# Fitting a nanobody to a helical surface of HypA

An exposed hydrophobic patch surrounded by polar and acidic groups poses a chemical problem. A binder must cover the nonpolar atoms closely, yet avoid stranding a charge away from water or pushing like charges together. Here that problem arises on the hydrogenase maturation factor HypA from Gemmatimonadota, and the binder is a 118-residue nanobody. All structures and binding effects described below come from computation, not from experiment.

Target sequence, possibly one domain of the protein: MHELSLALQIREICERELEKLPESRLTALGVEVGAFSAVEVETLSFCLQVVMSERFDGVRCEVIRQPGTAACSSCGLQFEVTQAPFECPSCGALARGVSGGDSLQVSYIEVESER

Starting nanobody: QVQLQESGGGLVQPGGSLRLSCIASGRTDEVNGVGWFRQVPGKERTFVSGIELESDSTYYVNSVKGRFTISRDRAKNTVYLQMNSLKPEDTAVYYCAAFSLEKYKLYWGQGTQVTVSS

Computed backbone of the complex, before any changes:
């Protein structure tokens, strides 16, 4: 199940960031998942909480869907999209491409000092 | 080793209810979470619901939110899935899975058939 593998990779990222912050306790993290990603958000949320709670006491995990960004080829407007077709809200032309929306990334961590 | 046994499946009419049980035995102290998955013939198993055992946080796919409730009885090492307002689309073999991060392993039960039909 690849959501478990993703959750383990996210934990590894968090562990690396915490190495830079000695004497800190991880209290929360946020993960962004693109709206066009095949990742199932509730499955990832479950796997992430299981993985993170095993390593970090009391950590809260947030998984957020993020829209993609399209640029209208006719008028140049940049706008957010969650599904095709990518119709420009300003002029009605169809955008031919989208950026983002298929990624997965850690967007933030929160820590507390243990000293 | 963790062993899992599902029960509670059966045939039910649309709108009906079933309660699935997943009883864990063996090294249950190593289990970090329990999830319910379902499988329709010819497709991969898909996540339905899960419970993280340290915090008792619960998770549901959108198609079952408000209809299914996951819970556990720690003393009996049992996780339940209460399924209400069942629809034909819920027809599947339901499996429970136990997550052991100490072993980097998922343990699976044998599955229980749920059939929702007139």
């Amino acid at each position: 199940m690849h959501e478990l593998s993703l959750a383990l990779q996210i934990r590894e990222i968090c562990e690396r960031e915490l190495e830079k912050l000695p004497e800190s306790r991880l209290t929360a993290l946020g993960v962004e998942v693109g709206a066009f990603s095949a990742v199932e958000v509730e499955t990832l949320s479950f796997c992430l909480q299981v993985v993170m709670s095993e390593r970090f006491d009391g950590v809260r995990c947030e998984v957020i869907r993020q829209p993609g960004t399209a640029a209208c080829s006719s008028c140049g407007l940049q706008f957010e999209v969650t599904q095709a077709p990518f119709e420009c809200p300003s002029c009605g032309a169809l955008a031919r491409g989208v950026s983002g929306g298929d990624s997965l990334q850690v967007s933030y961590i929160e820590v507390e000092s243990e000293r | 080793q963790v062993q899992l046994q599902e029960s509670g499946g059966g045939l039910v009419q649309p709108g009906g209810s079933l309660r699935l049980s997943c009883i864990a035995s063996g090294r249950t102290d190593e289990v970090n979470g329990v999830g319910w998955f379902r499988q329709v013939p010819g497709k991969e198993r898909t996540f339905v619901s899960g419970i993280e055992l340290e915090s008792d946080s619960t998770y549901y796919v959108n198609s079952v939110k408000g209809r299914f409730t996951i819970s556990r009885d720690r003393a009996k090492n049992t996780v339940y899935l209460q399924m209400n307002s069942l629809k034909p689309e819920d027809t599947a073999v339901y499996y429970c899975a136990a997550f052991s991060l100490e072993k980097y392993k998922l343990y699976w039960g044998q599955g229980t058939q749920v059939t929702v039909s007139s």

Residues are numbered sequentially along each chain, without an antibody numbering scheme. In the starting model, the nanobody's framework residues Phe37 and Phe47 rest against the target's Met1 and Phe46, respectively. Glu52 and Tyr59 of the CDR2 loop, and Phe99 and Leu101 of CDR3, cover a helical stretch from the target's Ser45 to its Glu54.

Each round makes replacements in the reference, meaning the best design so far, and is compared with it. Replacements are always in the nanobody.

## Round 1: positions 34 and 54

Methionine goes in place of Val34, and serine in place of Glu54. The result is expected to be a stronger binder and becomes the reference.

The nanobody's Glu54, in CDR2, lies near the target's Asp57, pairing two negative charges. Serine removes that pairing and only brushes the target's Ser53. In CDR1, Met34 is as marginal to the target's Phe46 as valine was, while the nanobody's Tyr104 gains contact with the target's Leu8. Relief of repulsion is a plausible cause, though neither replacement is tested alone.

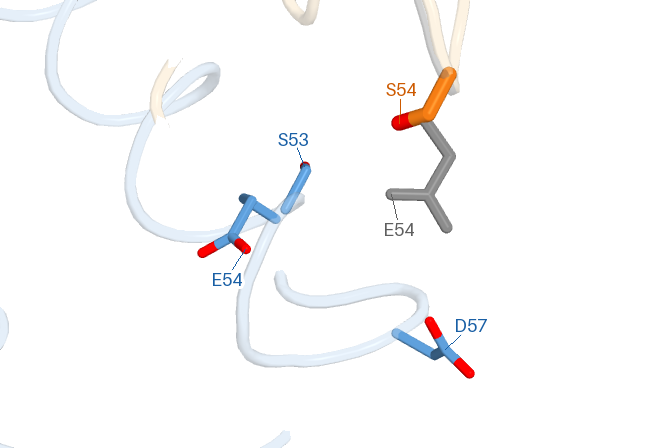
Serine in place of the nanobody's Glu54 near target Ser53, Glu54 and Asp57, with the old side chain gray, the new one orange and the target's residues blue. Throughout, dashed lines are the polar contacts of just the one model drawn; the text goes by what most predictions agree on, which may be fewer bonds.

## Round 2: positions 51 and 59

With phenylalanine in place of Ile51 and tryptophan in place of Tyr59, the design is expected to be a weaker binder, so the reference stands.

Position 51 in CDR2 hardly reaches the target's Phe46 either way, and Trp59 covers the target's Ser45, Phe46 and Gln49 just as tyrosine does. The larger residues thus find no new partners. Meanwhile the target's Glu42 loses a backbone hydrogen bond from the nanobody's Tyr60 and its packing against Lys65. The extra bulk may disturb this edge of the interface.

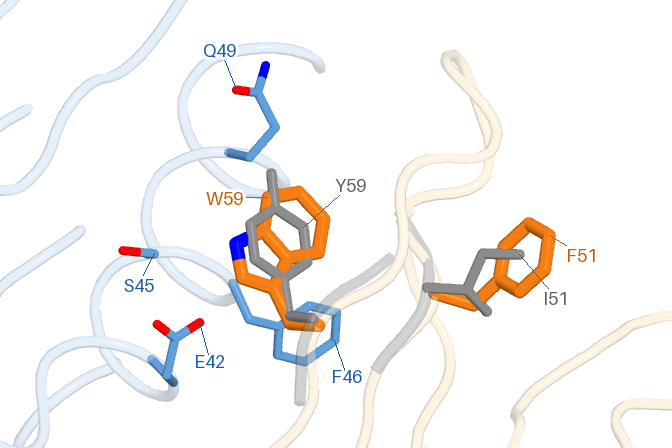
Trp59 and Phe51 replacements beside target Glu42, Ser45, Phe46 and Gln49.

## Round 3: positions 50 and 52

This round puts aspartate in place of Gly50 and glutamine in place of Glu52. A far weaker binder is expected, and the pair is dropped.

In the reference, Gly50 grazes the target's Phe46, and Glu52 lies against the target's Gln49 and Val50. The variant cannot be placed reliably, so its contacts are unknown. Aspartate might force a charge against the aromatic ring, but the loss of Glu52 could also matter.

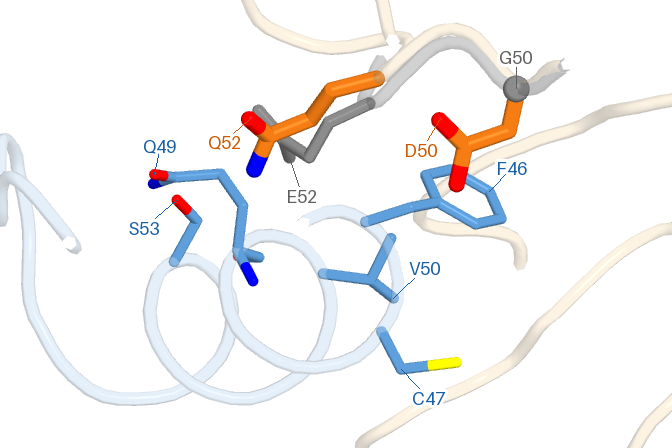
Gln52 and Asp50 replacements laid onto the earlier pose, with target Phe46, Cys47, Gln49, Val50 and Ser53.

## Round 4: positions 50 and 52 again

Leucine goes in place of Gly50, and phenylalanine in place of Glu52. This design is expected to be a much weaker binder and is discarded.

Again no trustworthy arrangement emerges. Nonpolar side chains would seem natural partners for the target's Phe46 and Val50, but they need room. Since both charged and hydrophobic residues at position 50 accompany a loss, crowding is a reasonable guess, although position 52 changes both times.

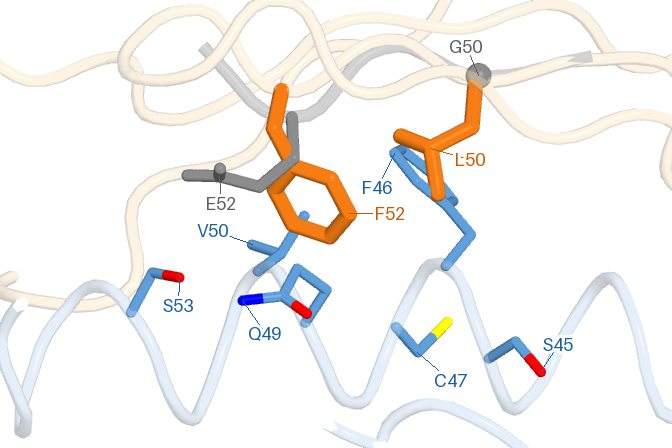
Phe52 and Leu50 replacements laid onto the earlier pose, with target Ser45, Phe46, Cys47, Gln49, Val50 and Ser53.

## Round 5: positions 32 and 52

Aspartate in place of Asn32 comes with arginine in place of Glu52. The expectation is a far weaker binder, leaving the reference unchanged.

Asn32, in CDR1, lightly touches the target's Val50 and Glu54, so aspartate could bring two acids together. Arginine reverses the charge at position 52 and lengthens the side chain. With the variant's position uncertain, neither explanation can be checked.

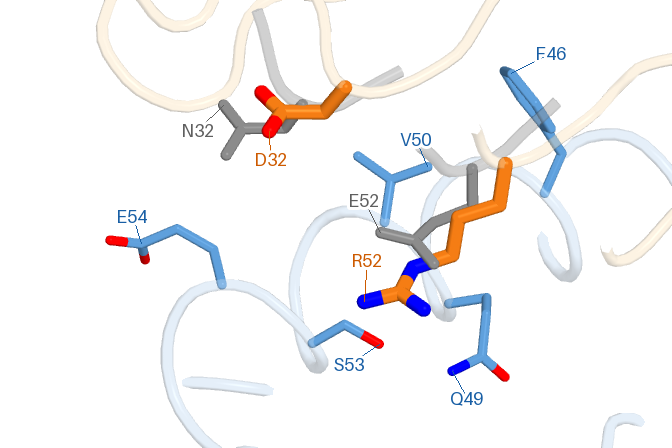
Arg52 and Asp32 replacements near target Phe46, Gln49, Val50, Ser53 and Glu54.

## Round 6: positions 50 and 99

Isoleucine takes the place of Gly50, and tyrosine that of Phe99. The variant is expected to be a much weaker binder and is not kept.

Phe99 sits against the target's Met1 and Phe46, a nonpolar setting that may offer a hydroxyl no partner. The model gives no dependable complex to inspect. Still, position 50 now gains a side chain while Glu52 stays intact, which adds some support to the idea that glycine's smallness matters.

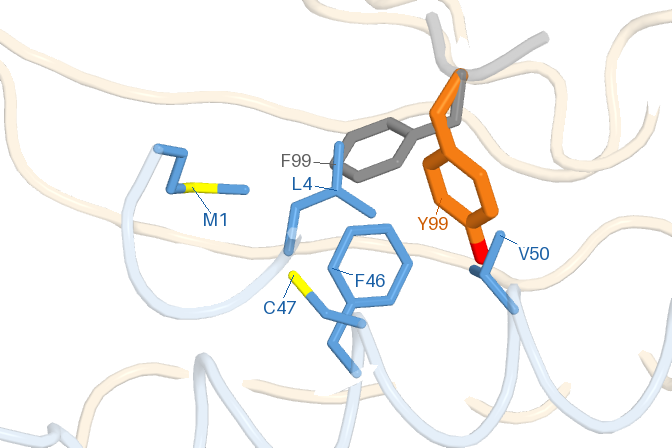
Tyrosine in place of Phe99, laid onto the earlier pose, with target Met1, Leu4, Phe46, Cys47 and Val50.

## Round 7: positions 33 and 51

Here serine stands in place of Gly33, and valine in place of Ile51. Modest as these changes are, a far weaker binder is expected, and the reference stays.

Gly33, in CDR1, skims the target's Phe46 and Val50, and Ile51 skims the same phenylalanine. The variant has no convincing placement. Glycine may allow a close approach or a backbone shape that serine cannot, or valine may support CDR2 less well.

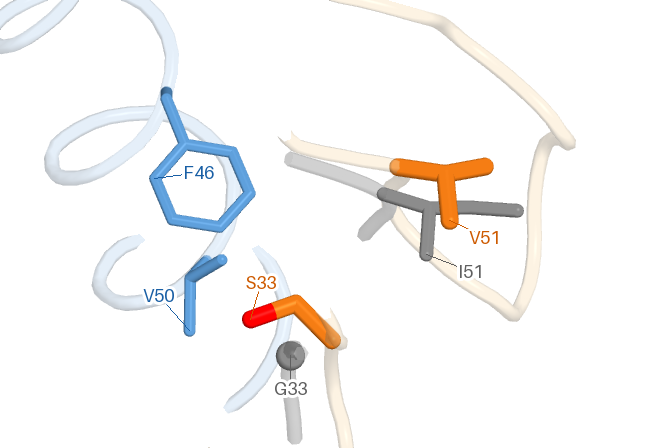
Ser33 and Val51 replacements near target Phe46 and Val50.

## Round 8: positions 33 and 54

Threonine goes in place of both Gly33 and Ser54. This too is expected to be a far weaker binder, and it is set aside.

Both original residues make only glancing contact, Ser54 with the target's Ser53, and the new complex is too uncertain to read. Loss of Gly33 is the feature shared with round 7, suggesting that a residue can matter by leaving space.

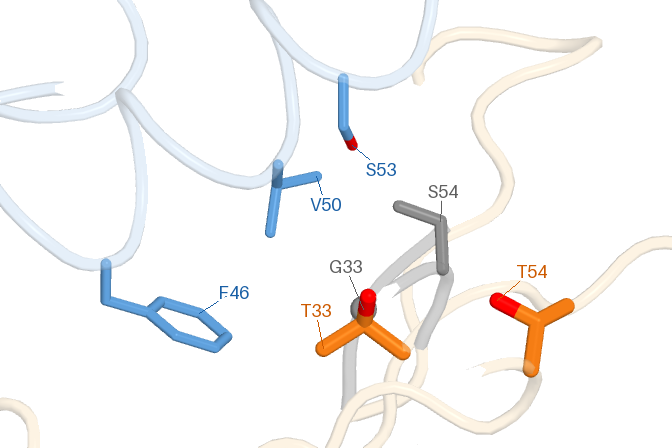
Thr33 and Thr54 replacements near target Phe46, Val50 and Ser53.

## Round 9: positions 59 and 99

Methionine in place of Tyr59 is paired with glutamine in place of Phe99. The pair is expected to make a weaker binder and is not carried forward.

Met59 keeps tyrosine's partners. Gln99 leaves the target's Met1 and Phe46 for Leu4, Cys47 and Val50, and forms a hydrogen bond to the Cys47 backbone. Contacts also shuffle around the target's Met1, Glu42 and Thr43. The new bond may not repay the cost of taking an amide out of water and giving up aromatic packing.

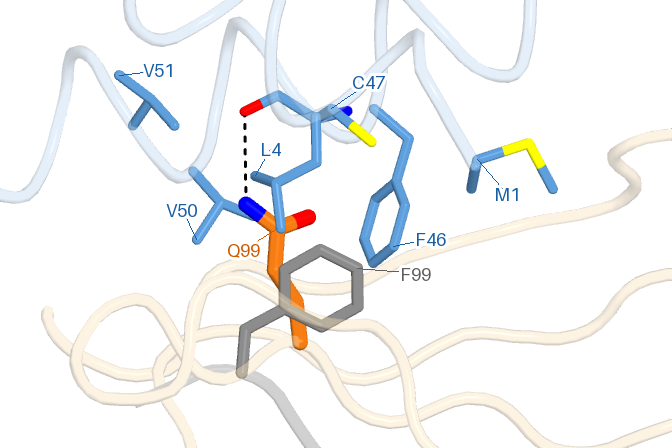
Glutamine in place of Phe99 among target Met1, Leu4, Phe46, Cys47, Val50 and Val51.

## Round 10: positions 52 and 99

The replacements are arginine in place of Glu52 and leucine in place of Phe99. Together they are expected to give a much weaker binder, so the reference holds.

The nanobody shifts on the target. Arg52 trades the target's Gln49 and Val50 for Ser53, hydrogen bonding to its backbone, and Leu99 meets the target's Leu4 and Val50. Both position 99 and Tyr59 lose the target's Phe46. Uncovering that ring may be costly, though either replacement could drive the movement.

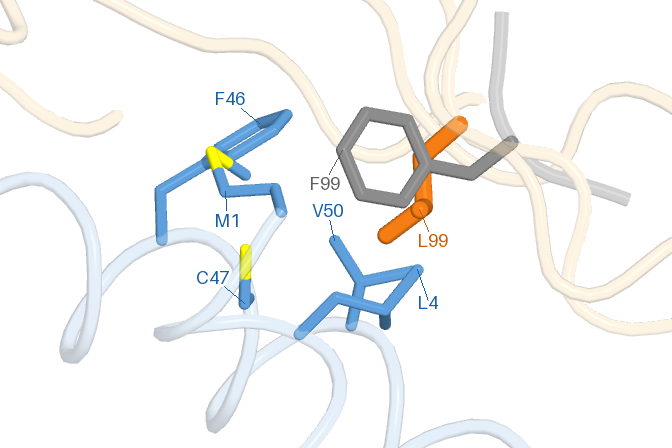
Leucine in place of Phe99 beside target Met1, Leu4, Phe46, Cys47 and Val50.

## Round 11: positions 59 and 104

With aspartate in place of Tyr59 and isoleucine in place of Tyr104, a weaker binder is expected. Neither is kept.

Ile104, in CDR3, preserves contact with the target's Leu8. The short Asp59, however, scarcely reaches the target's Ser45, Phe46 and Gln49. The nanobody's Lys65 also loses its salt bridge to the target's Glu42. New contacts from the nanobody's Phe37, Val61 and Leu106 apparently do not make up for these losses.

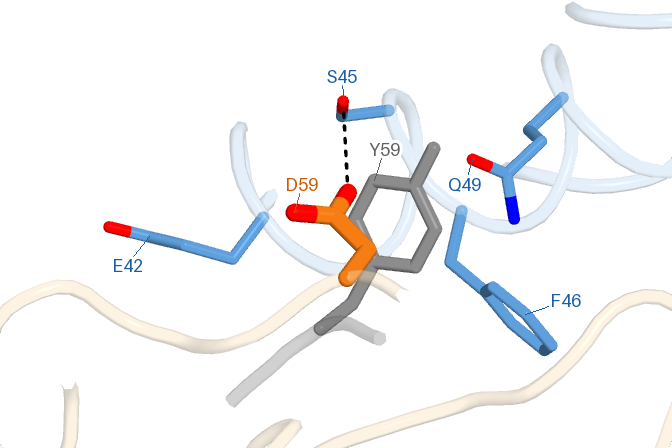
Aspartate in place of Tyr59 near target Glu42, Ser45, Phe46 and Gln49.

## Round 12: positions 99 and 104

Isoleucine goes in place of Phe99, and glutamate in place of Tyr104. This variant is expected to be a stronger binder, and it becomes the reference.

Ile99 keeps the target's Phe46 while exchanging Met1 for Leu4 and Val50, and the nanobody's Leu106 picks up Met1. Glu104 still touches the target's Leu8, and Tyr59 gains a hydrogen bond to the target's Gln49. Isoleucine's branched shape may suit the hydrophobic cluster, but the credit belongs to the pair. The Glu42 contacts lost in round 2 vanish here too, so they appear dispensable.

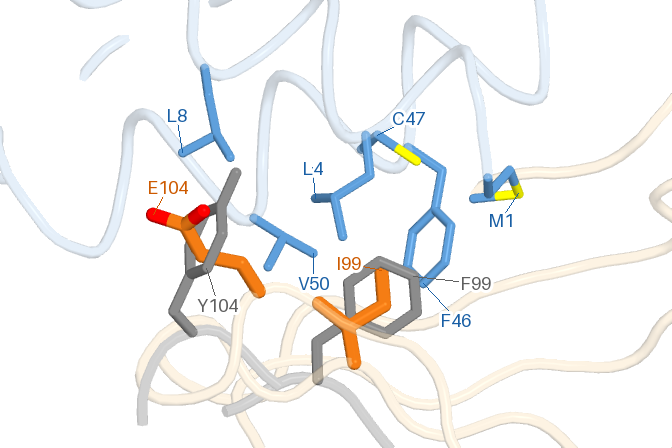
Ile99 and Glu104 replacements with target Met1, Leu4, Leu8, Phe46, Cys47 and Val50.

## Round 13: positions 59 and 106

Phenylalanine in place of Tyr59 comes with valine in place of Leu106. A stronger binder is expected, and both pass into the new reference.

Phe59 covers the target's Ser45, Phe46 and Gln49 but gives up the hydrogen bond to Gln49. Val106, in CDR3, touches the target's Met1 as leucine did. These contacts do not explain the gain, though they suggest that the hydroxyl at position 59 is unnecessary.

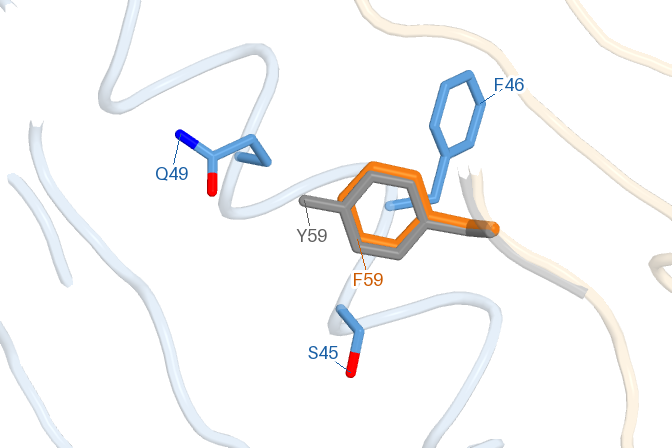
Phenylalanine in place of Tyr59 against target Ser45, Phe46 and Gln49.

## Round 14: positions 59 and 106 again

Tyrosine goes in place of both Phe59 and Val106. The design is expected to be an about equally strong binder, and the reference is retained.

Tyr59 restores the hydrogen bond to the target's Gln49, and Tyr106 reaches the target's Leu4 as well as Met1. Added contacts need not bring a net benefit, perhaps because an exposed hydroxyl already bonds well with water.

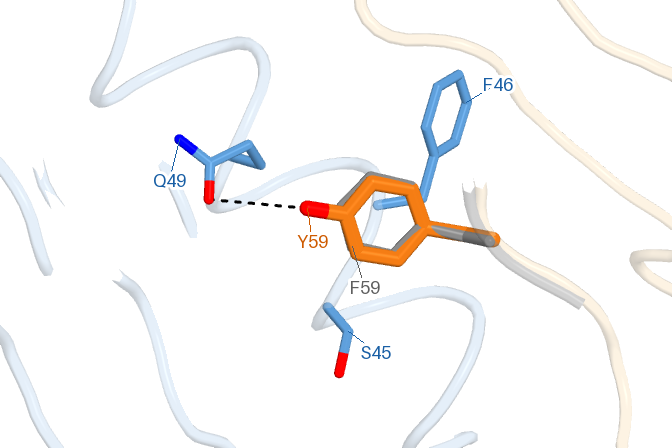
Tyrosine in place of Phe59 against target Ser45, Phe46 and Gln49.

## Round 15: positions 59 and 99

This round sets isoleucine in place of Phe59 and glutamate in place of Ile99. The outcome is expected to be a far weaker binder, and both are dropped.

Ile59 no longer reaches the target's Gln49. Glu99 loses the target's Phe46 and lies against its Leu4 and Val50. Those side chains cannot stabilize a carboxylate, so burying the charge probably contributes to the loss.

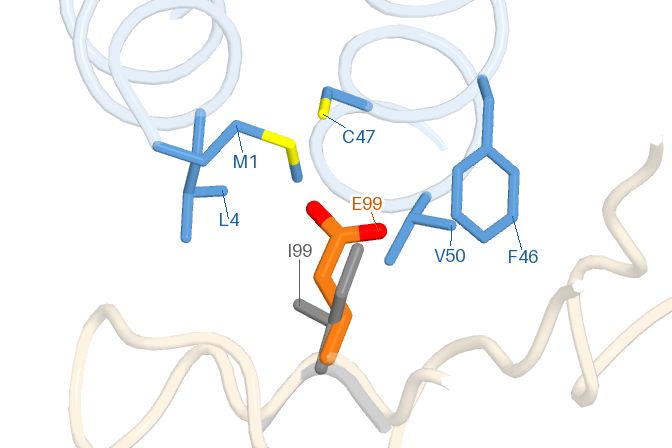
Glutamate in place of Ile99 among target Met1, Leu4, Phe46, Cys47 and Val50.

## Round 16: positions 32 and 57

With leucine in place of Asn32 and threonine in place of Ser57, the variant is expected to be a comparable binder. The reference remains.

Leu32 turns a faint touch on the target's Glu54 into firmer contact. In CDR2, Thr57 loses serine's slight contact with the target's Gln49. These peripheral changes may each matter little, or they may cancel.

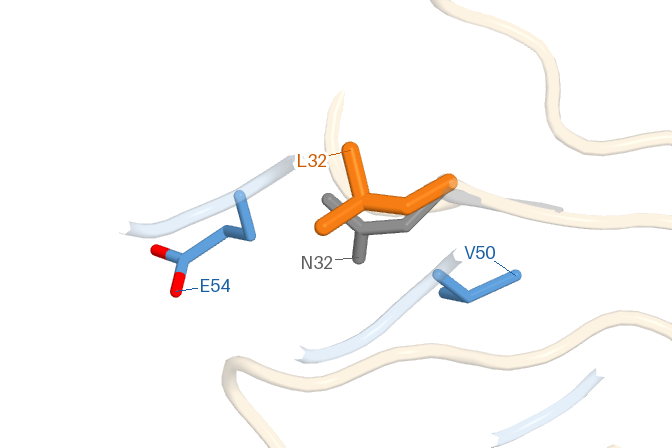
Leucine in place of Asn32 near target Val50 and Glu54.

## Round 17: positions 59 and 99

Tryptophan goes in place of Phe59, and glutamine in place of Ile99. A much weaker binder is expected, so the pair is discarded.

Gln99 keeps isoleucine's partners but sets a polar amide among them. The nanobody shifts, with Trp59 leaving the target's Ser45 and Phe46 to lie on Gln49 and Val50. Framework residues Phe37 and Phe47 gain contacts with the target's Glu42 but lose Met1 and Thr43, respectively. Excess bulk at 59 and polarity at 99 could both be responsible.

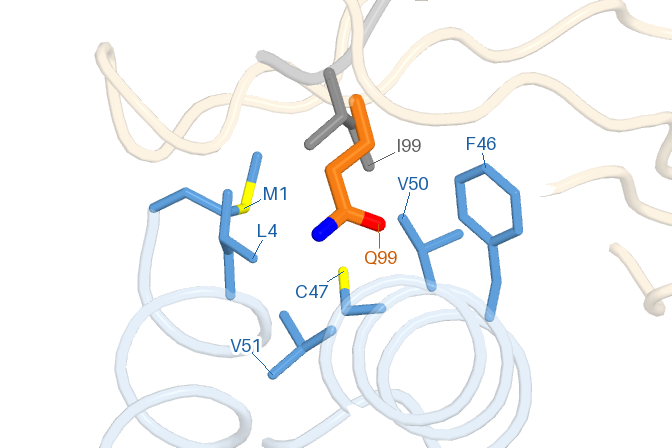
Glutamine in place of Ile99 among target Met1, Leu4, Phe46, Cys47, Val50 and Val51.

## What this target wants

The best design is the reference from round 13, carrying Met34, Ser54, Phe59, Ile99, Glu104 and Val106. It is expected to be a far stronger binder than the starting nanobody, and its interface is modelled with confidence.

Final nanobody: QVQLQESGGGLVQPGGSLRLSCIASGRTDEVNGMGWFRQVPGKERTFVSGIELSSDSTFYVNSVKGRFTISRDRAKNTVYLQMNSLKPEDTAVYYCAAISLEKEKVYWGQGTQVTVSS

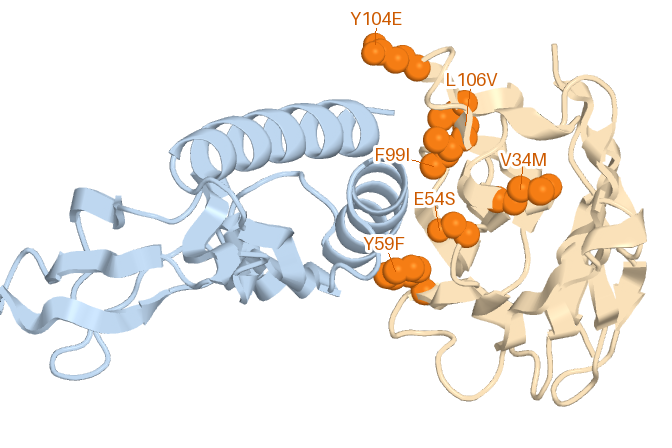
The final complex, with the target pale blue, the nanobody pale orange and side chains that differ from the start as orange spheres.

The predictions favor close, nonpolar coverage of the target's Phe46 and Val50. Isoleucine at nanobody position 99 meets both, along with Leu4. Phenylalanine or tyrosine at 59 spans the target's Ser45, Phe46 and Gln49. Around them, the nanobody's Phe47 covers Glu42, Thr43 and Phe46, its Leu101 covers Val50, Val51 and Glu54, and its Phe37 and Val106 meet Met1. Framework Asn62 adds a hydrogen bond to the target's Glu42.

They also favor keeping the nanobody's Gly33 and Gly50, and its Glu52 against the target's Gln49, Val50 and Ser53, since every variant that changes one of them is expected to be a far weaker binder. They disfavor polar or charged residues at 99, tryptophan or nonaromatic residues at 59, and an acid at 54 near the target's Asp57. Because replacements come in pairs, these preferences are inferences, but they point consistently toward a snug hydrophobic fit over extra bulk or extra hydrogen bonds.